The target is a flavodoxin-like fold domain-containing protein from Tetrapisispora blattae: MKKKKNQANVTNKMTNSSLTSQSKNALIVLAHPESHSLNHSLMEATVKDLKSKGYQVKVSDLYAMNWDAFVKRSDFKNVTEVQAVSMLEASGRAYTEKALTEDVMEEQAKIEWADLIIFQFPLWWYSMPAILKGWFDRVFSNGFAYGFGFPRDDDIFSKKKALIMVTIGAEEKRFSRKDAYCSTDVLL

The starting design is a 65-residue minibinder: MPELYERSRETIESDDVTVTVTVYEDEDGNIIFVYTLEPNKNKGGFGAYLLEMLERLSYAVKSYR

Structure prediction before any mutation:
């Protein structure tokens, strides 16, 4: 009697789809500064639901981690001060030579471990929060997720599933464009 | 867990990926878009596709009451 509507269906579809998988590892990347926000509540509910279904869950709470969202030359430990660098090449070499910073490599290890990757964030100015963009800028290094050698047979993303959970606040709906809408046509 | 009401659901498939978009509304009028992305088989490039999808969020869903 408790479930009268499509409440809490958000993770049930994904977890039902994942029941054909052998491993049950989920990473949630959360980008919201307020621990009492809807985004935090959705993340906590998602963790609870996934654990009840046998998942191991890790959460990268970017604001709580004080995630460093800026790409810097020091991200590439194998680059000397006198070298001019292409960011694309520096990223790819550092990834291949395991010369990225420890914080980035830890996030990459969480991604490699995960079968399901969930992004939880509000839509700010029609996009993700800057801290999450910076997470992608630093973590999705050349050769890890895209770039030189792609597509390739050992792409670690080929067996993963993703869930993107984006919120628009009730007050923020007043600033949305009337002709803006999400449809599956723009996703492919 | 917030009480969520499903407003719409659409699925589109390509050879490489299946995407489902489900739109929920909560009791306070907040909207939650849930994008489920599943690679259909074999091919690399899902990481790049994920990045491209996040960029396309700028074409956000039509606003509602």
């Amino acid at each position: 009697m408790k479930k009268k509507k499509n409440q809490a269906n958000v993770t049930n579809k994904m977890t039902n789809s994942s029941l054909t998988s052998q491993s049950k590892n989920a990473l949630i990347v959360l980008a919201h500064p307020e621990s009492h926000s809807l985004n935090h509540s959705l993340m906590e509910a998602t963790v609870k639901d996934l654990k009840s279904k046998g998942y191991q869950v890790k959460v990268s709470d970017l604001y709580a981690m004080n995630w460093d969202a800026f790409v810097k030359r020091s991200d590439f430990k194998n680059v000397t001060e006198v070298q001019a660098v292409s960011m694309l090449e520096a990223s790819g070499r550092a990834y291949t030579e395991k010369a990225l910073t420890e914080d980035v490599m830890e996030e990459q290890a969480k991604i490699e471990w995960a079968d399901l990757i969930i992004f939880q964030f509000p839509l700010w100015w029609y996009s993700m929060p800057a801290i999450l963009k910076g997470w992608f800028d630093r973590v999705f290094s050349n050769g890890f997720a895209y770039g030189f050698g792609f597509p390739r047979d050992d792409d670690i993303f080929s067996k993963k599933k993703a869930l993107i959970m984006v919120t628009i606040g009730a007050e923020e709906k007043r600033f949305s464009r009337k002709d803006a809408y999400c449809s599956t046509d723009v996703l492919l | 867990m917030p009480e969520l009401y499903e407003r719409s659901r659409e699925t589109i498939e390509s050879d490489d990926v299946t995407v489902t978009v489900t739109v929920y509304e909560d009791e306070d009028g907040n909207i939650i878009f849930v994008y489920t992305l599943e690679p259909n088989k074999n091919k690399g490039g899902f990481g790049a596709y994920l990045l491209e999808m996040l960029e396309r969020l700028s074409y956000a869903v039509k606003s509602y009451r």

At the site, the binder's third strand pairs backbone to backbone with the target strand running from A162 to I168. The binder's helix lies against a largely nonpolar surface that includes target F121, M128, F136 and F140, and its N-terminus reaches the target helix bearing L38 and L42.

All structures and outcomes here are computed predictions, not measurements. Each mutant is made from the baseline, the best design so far, and its edits carry forward only if it becomes the new baseline.

## Mutant 1

Is predicted binding preserved, improved, or reduced following Y5R/Y35F/V61I?

Prediction: Improved, making this the baseline. The longer I61 on the binder's helix reaches target L123, whereas valine only grazed target A180 and Y181. In the third strand, F35 keeps tyrosine's contacts with target I164, C182 and L187, so the hydroxyl seems dispensable. Binder position 5 lets go of target K5. Added nonpolar contact may explain the gain, though no edit is isolated.

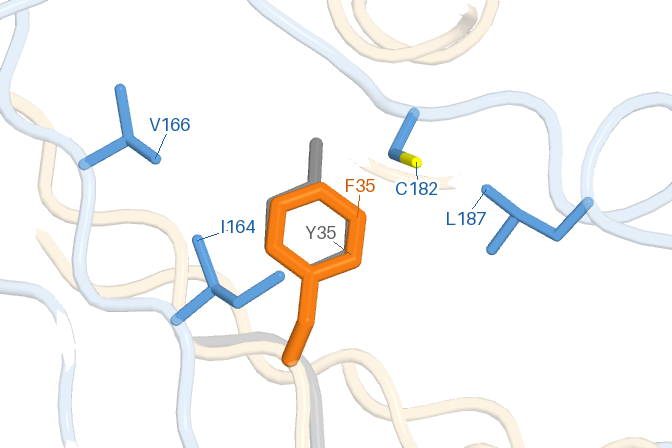
Y35F beside target I164, V166, C182 and L187, with the old side chain gray, the new one orange and target residues blue. In every panel, a dashed line is a polar contact in that particular model; the description keeps to bonds found in a majority of the models.

## Mutant 2

Judge the P39L/L51E mutant: does modelled binding drop?

Prediction: Yes, it drops. The helix residue L51 rests against target F136, F140 and Y146; glutamate forfeits these contacts and sits near the like-charged target D137. At the third strand's end, P39L gives up target K160 and K161. Charge probably suits the aromatic patch poorly, but either edit could contribute.

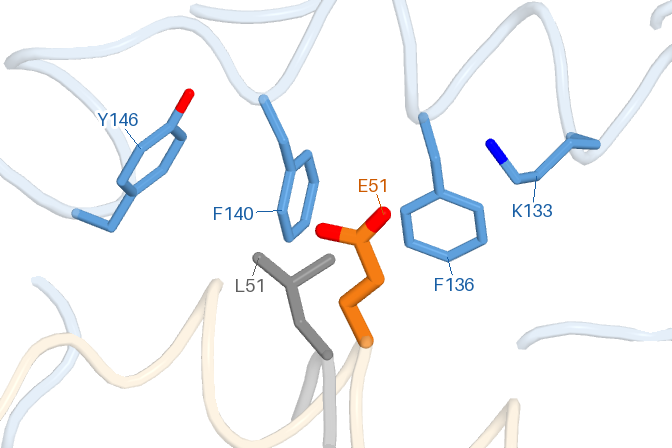
L51E with target K133, F136, F140 and Y146.

## Mutant 3

Pick the right word for the predicted binding of E13L/I32P/L54I: stronger or weaker?

Prediction: Much weaker, and the pose shifts. I32P removes third-strand contact with target L38 and L42, and proline generally disrupts strands. In the helix, L54I trades target F121 for F119, while E13L loses only a glancing touch on target L188. Proline is the likeliest cause.

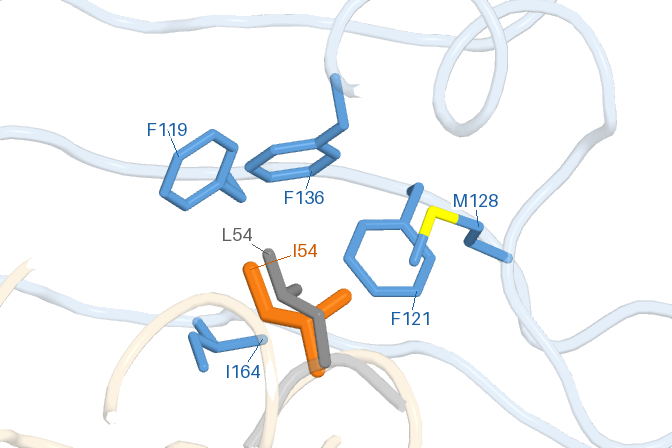
L54I among target F119, F121, M128, F136 and I164.

## Mutant 4

Does A48S/K62Y preserve, improve, or reduce computed binding?

Prediction: Preserved. Like alanine, serine at helix position 48 only brushes target A145 and Y146. Binder Y62 gains contact with target Y126, but binder E25 loses its salt bridge to target K173, so the changes may cancel.

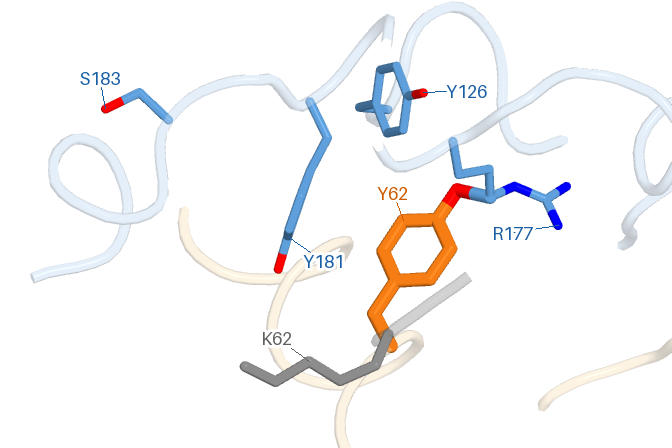
K62Y near target Y126, R177, Y181 and S183.

## Mutant 5

Judge F33E/L51D: does predicted binding fall?

Prediction: Yes, steeply, and the pose moves. Binder E33 retains the backbone pairing with target V166 and contact with I168, but loses the ring's contacts with target A180, Y181 and C182. Binder D51 abandons the aromatic patch. Carboxylates are costly to bury, which probably makes them poor replacements for these nonpolar side chains.

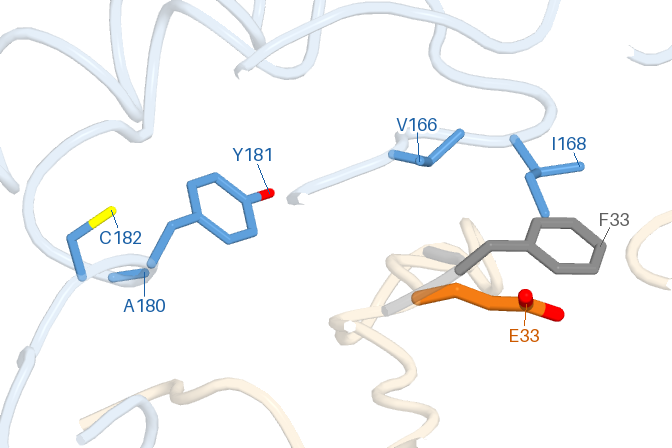
F33E with target V166, I168, A180, Y181 and C182.

## Mutant 6

Is I12E/D28F/R65W expected to bind more strongly or more weakly?

Prediction: Neither; about equally, in a shifted pose. The first-strand edit I12E loses target T184 and L188, while the terminal W65 leaves target K178 for I168, S176 and R177. Binder F28 merely skims target A170, as aspartate did. Gains may offset losses.

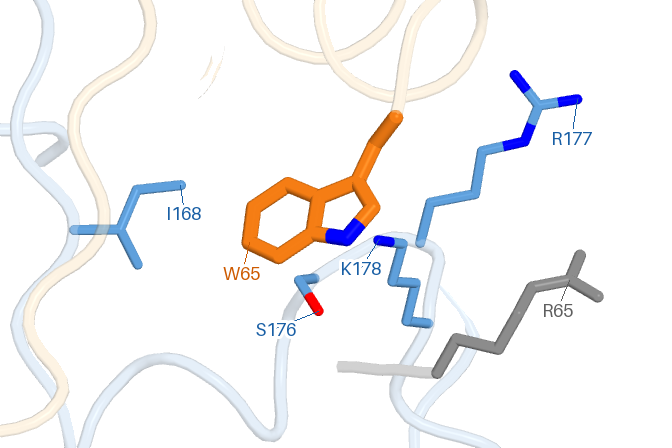
R65W with target I168, S176, R177 and K178, the old binder overlaid on the new pose.

## Mutant 7

Is modelled binding preserved, improved, or reduced following R7H/R56H/Y64F?

Prediction: Preserved, although the pose changes. R7H removes a salt bridge to target D179, Y64F loses target K178, and R56H withdraws from light contact with target V186 and L188. Binder L50 and L57 gain target I164 and L123 respectively, perhaps compensating.

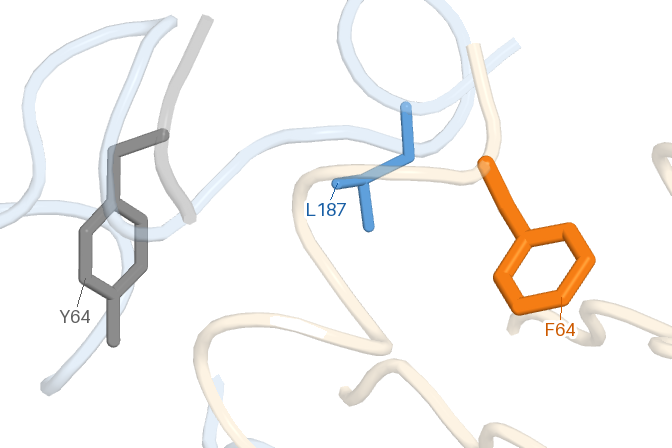
Y64F beside target L187, the old binder overlaid on the new pose.

## Mutant 8

Judge R9Y/E10H/G29V: does computed binding drop?

Prediction: Yes, it drops. In the first strand, E10H loses a hydrogen bond to target T184. Binder positions 9 and 29 touch the target only lightly, before and after. Mutants 6 and 7 lose the same bond at no net cost, so it is unlikely to be the whole explanation.

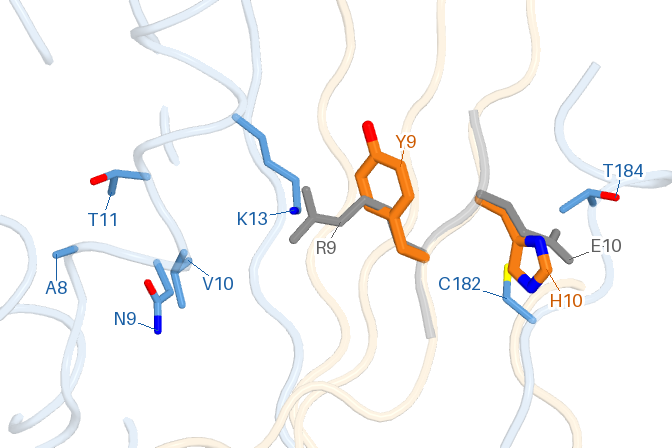
R9Y/E10H near target V10, K13, C182 and T184.

## Mutant 9

Pick the word for the predicted binding of I31V/R65Y: stronger or weaker?

Prediction: Neither; about equal. Binder V31 loses side-chain contact with target K173 but keeps the backbone pairing with target I168, which may be what matters here. The terminal Y65 exchanges target K178 for I168.

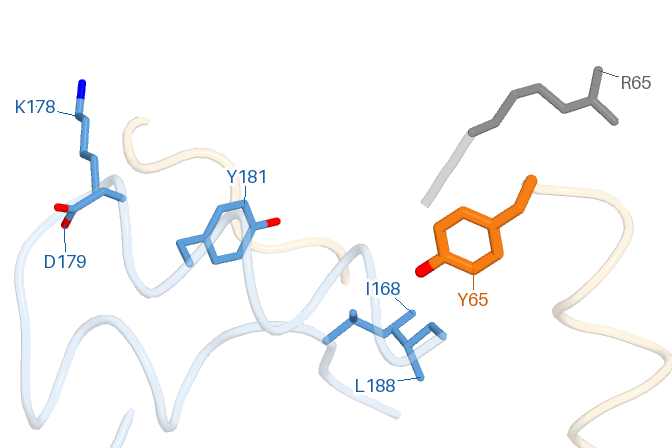
R65Y near target I168, K178, D179, Y181 and L188.

## Mutant 10

Does F33I/F46Y/M53L preserve, improve, or reduce expected binding?

Prediction: Preserved. Binder I33 still pairs with target V166, though the ring's contacts disappear. In the helix, Y46 stays against target F157 and hydrogen-bonds to the backbone of target A162, while L53 adds target I164 to its contact with L187. The ring at 33 thus seems replaceable, at least alongside these gains.

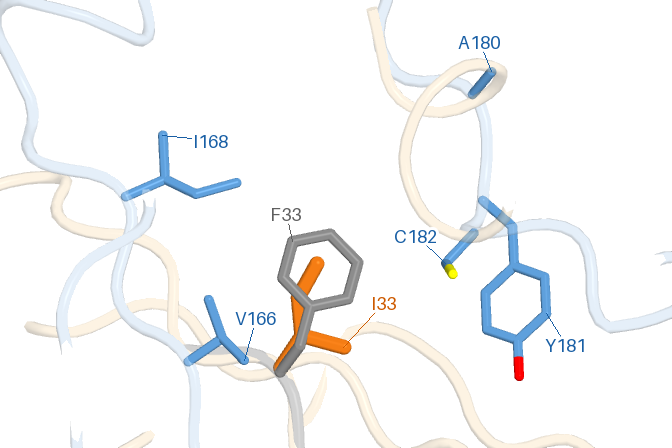
F33I with target V166, I168, A180, Y181 and C182.

## Mutant 11

Judge P2E/V21Y: does predicted binding decline?

Prediction: Yes, it declines, and the binder repositions. P2E gives up target L38, S41 and L42, and the second-strand edit V21Y gives up target C182 and T184. Compact nonpolar residues appear to fit these spots better than a charge or a bulky ring.

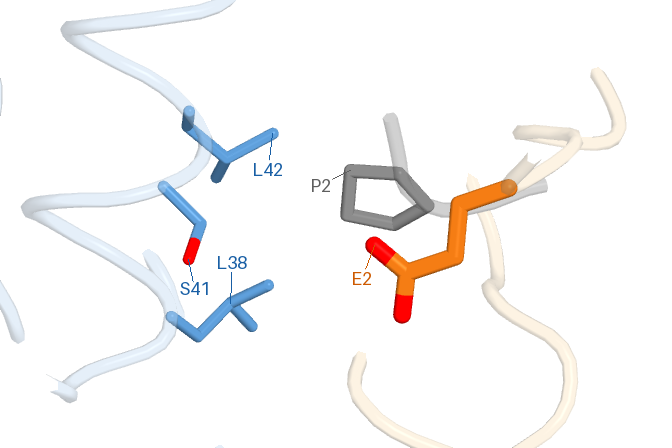
P2E beside target L38, S41 and L42.

## Mutant 12

Stronger or weaker: which describes the modelled binding of M1Y/E10K/I61G?

Prediction: Weaker, with an altered pose. Binder Y1 adds target L42 to its contact with A45, but K10 loses the hydrogen bond to target T184. G61 has no side chain to press against target L123 and may also loosen the helix. These losses plausibly outweigh the gain.

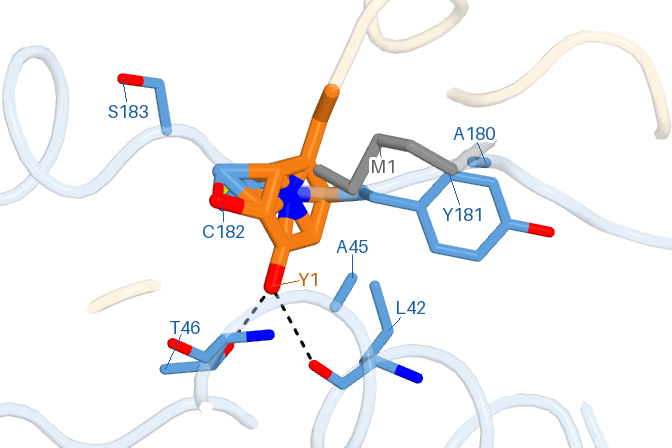
M1Y with target L42, A45 and T46, the old binder overlaid on the new pose.

## Mutant 13

Is predicted binding preserved, improved, or reduced following M1G/T36L?

Prediction: Improved, and this becomes the baseline. In the third strand, T36L switches from target M14 to L163, and binder E38 gains a salt bridge to target K161. M1G leaves only faint contact with target A45. Leucine against leucine may reinforce the paired strands, though neither edit is tried alone.

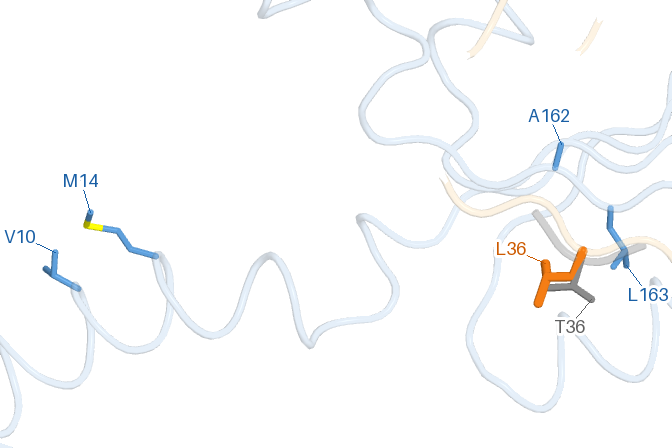
T36L among target V10, M14, A162 and L163.

## Mutant 14

Judge S14F/F46Q/R65W: does expected binding drop?

Prediction: Yes, it drops. Binder F14 adds target L187, and W65 reaches target Y126 and S176. However, F46Q leaves target F157 and A162 for S158, and binder Y49 loses its hydrogen bond to the backbone of target L187. Since mutant 10 tolerates tyrosine, position 46 may need an aromatic ring.

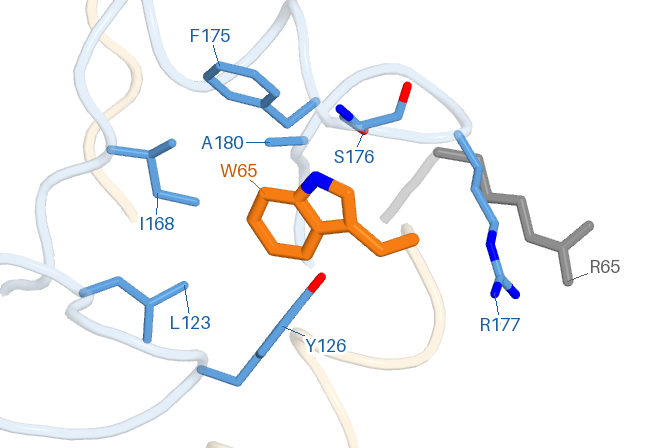
R65W near target Y126, I168 and S176, the old binder overlaid on the new pose.

## Mutant 15

Pick the word for the computed binding of L37V/Y49F/S58T: stronger or weaker?

Prediction: Weaker. Binder V37 keeps the backbone pairing with target A162 but loses side-chain contact with A162 and I164. In the helix, Y49F removes the hydroxyl that bonds to the backbone of target L187. T58 gains a hydrogen bond to the backbone of target Y126 and contact with S127, apparently too little to compensate.

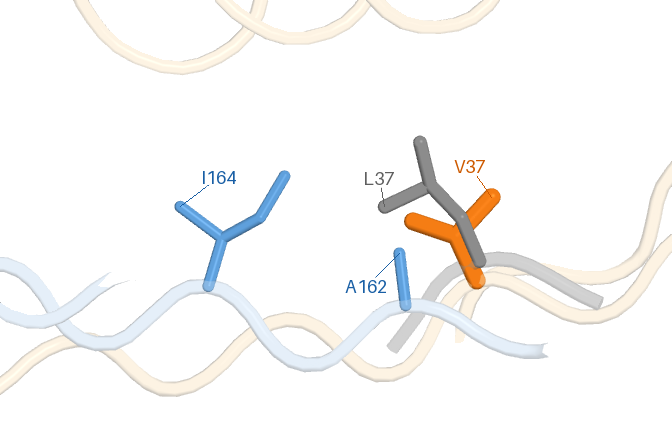
L37V beside target A162 and I164.

## Mutant 16

Does R5Q/L37V/S58P preserve, improve, or reduce predicted binding?

Prediction: Improved, giving a new baseline. Binder V37 loses the same contacts as before, but now binder L50 meets target A162 and M53 meets target I164. P58 lies against target Y126, as serine did, and position 5 stays unengaged. The contacts do not clearly explain the gain, but it suggests that Y49F or S58T, more than L37V, hurts mutant 15.

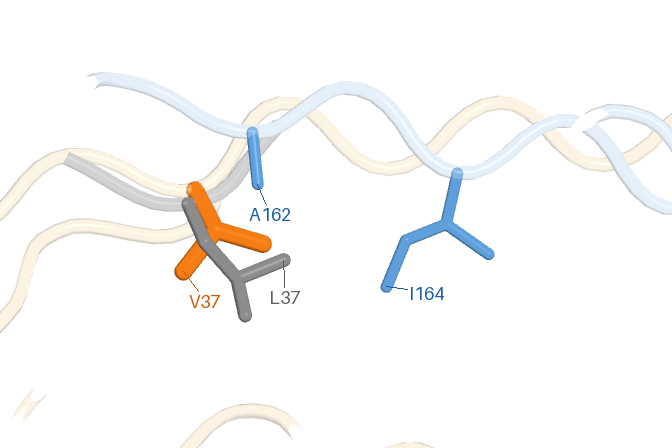
L37V with target A162 and I164.

## Mutant 17

Judge D26T/E27D/L51M: does modelled binding fall?

Prediction: No, it holds steady. Binder M51 keeps leucine's contacts with target F136 and F140, as the acidic replacements do not, suggesting that this patch needs nonpolar character more than one exact shape. Binder T26 moves onto target L38, and the loop residue 27 stays out of the interface.

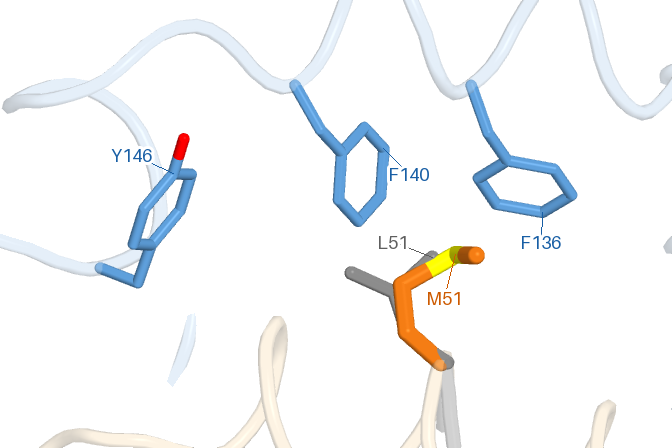
L51M against target F136, F140 and Y146.

## Mutant 18

Is I31V/I32M/E38M predicted to bind more strongly or more weakly?

Prediction: Much more weakly. In the third strand, M32 keeps target L42 but trades L38 for M165 and T167, and E38M removes the salt bridge to target K161. Binder P2 also loses target S41 and L42. V31 keeps its backbone pairing and is tolerated in mutant 9, so suspicion falls on the other two edits.

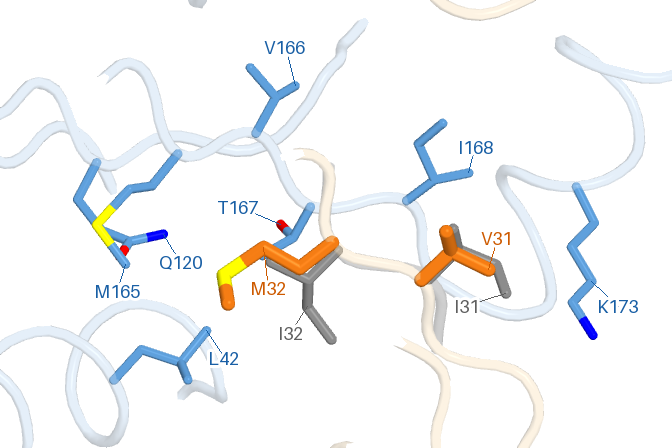
I32M/I31V near target L42, M165, V166, T167 and I168.

## What this target wants

The best design is mutant 16, which carries M1G/Y5Q/Y35F/T36L/L37V/S58P/V61I and is predicted to bind far better than the start: GPELQERSRETIESDDVTVTVTVYEDEDGNIIFVFLVEPNKNKGGFGAYLLEMLERLPYAIKSYR

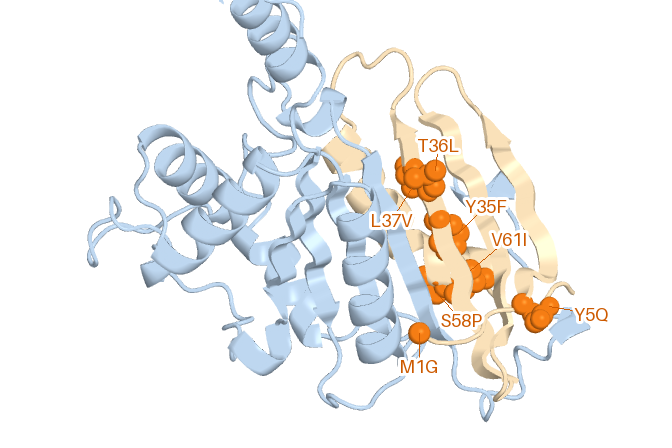
The final complex, with the target pale blue, the binder pale orange and side chains that differ from the start as orange spheres.

The predictions favor a binder strand that pairs through positions 31, 33, 35 and 37 with target I168, V166, I164 and A162. Its side chains should be mostly nonpolar: isoleucine at 32 against target L38 and L42, phenylalanine or isoleucine at 33, phenylalanine at 35, and leucine at 36 against target L163. Glutamate at 38 complements target K161.

Along the binder's helix, they favor an aromatic at 46 for target F157, tyrosine at 49 for the backbone of target L187, leucine or methionine at 51 for target F136 and F140, leucine at 54 among target F121, M128 and I164, and isoleucine at 61 for target L123. Compact P2 and V21 also seem worth keeping, while the binder's last few residues appear more forgiving.

They disfavor acids at binder positions 2, 33 and 51, proline or methionine at 32, glutamine at 46 and glycine at 61. Because every mutant combines edits, these preferences remain inferences.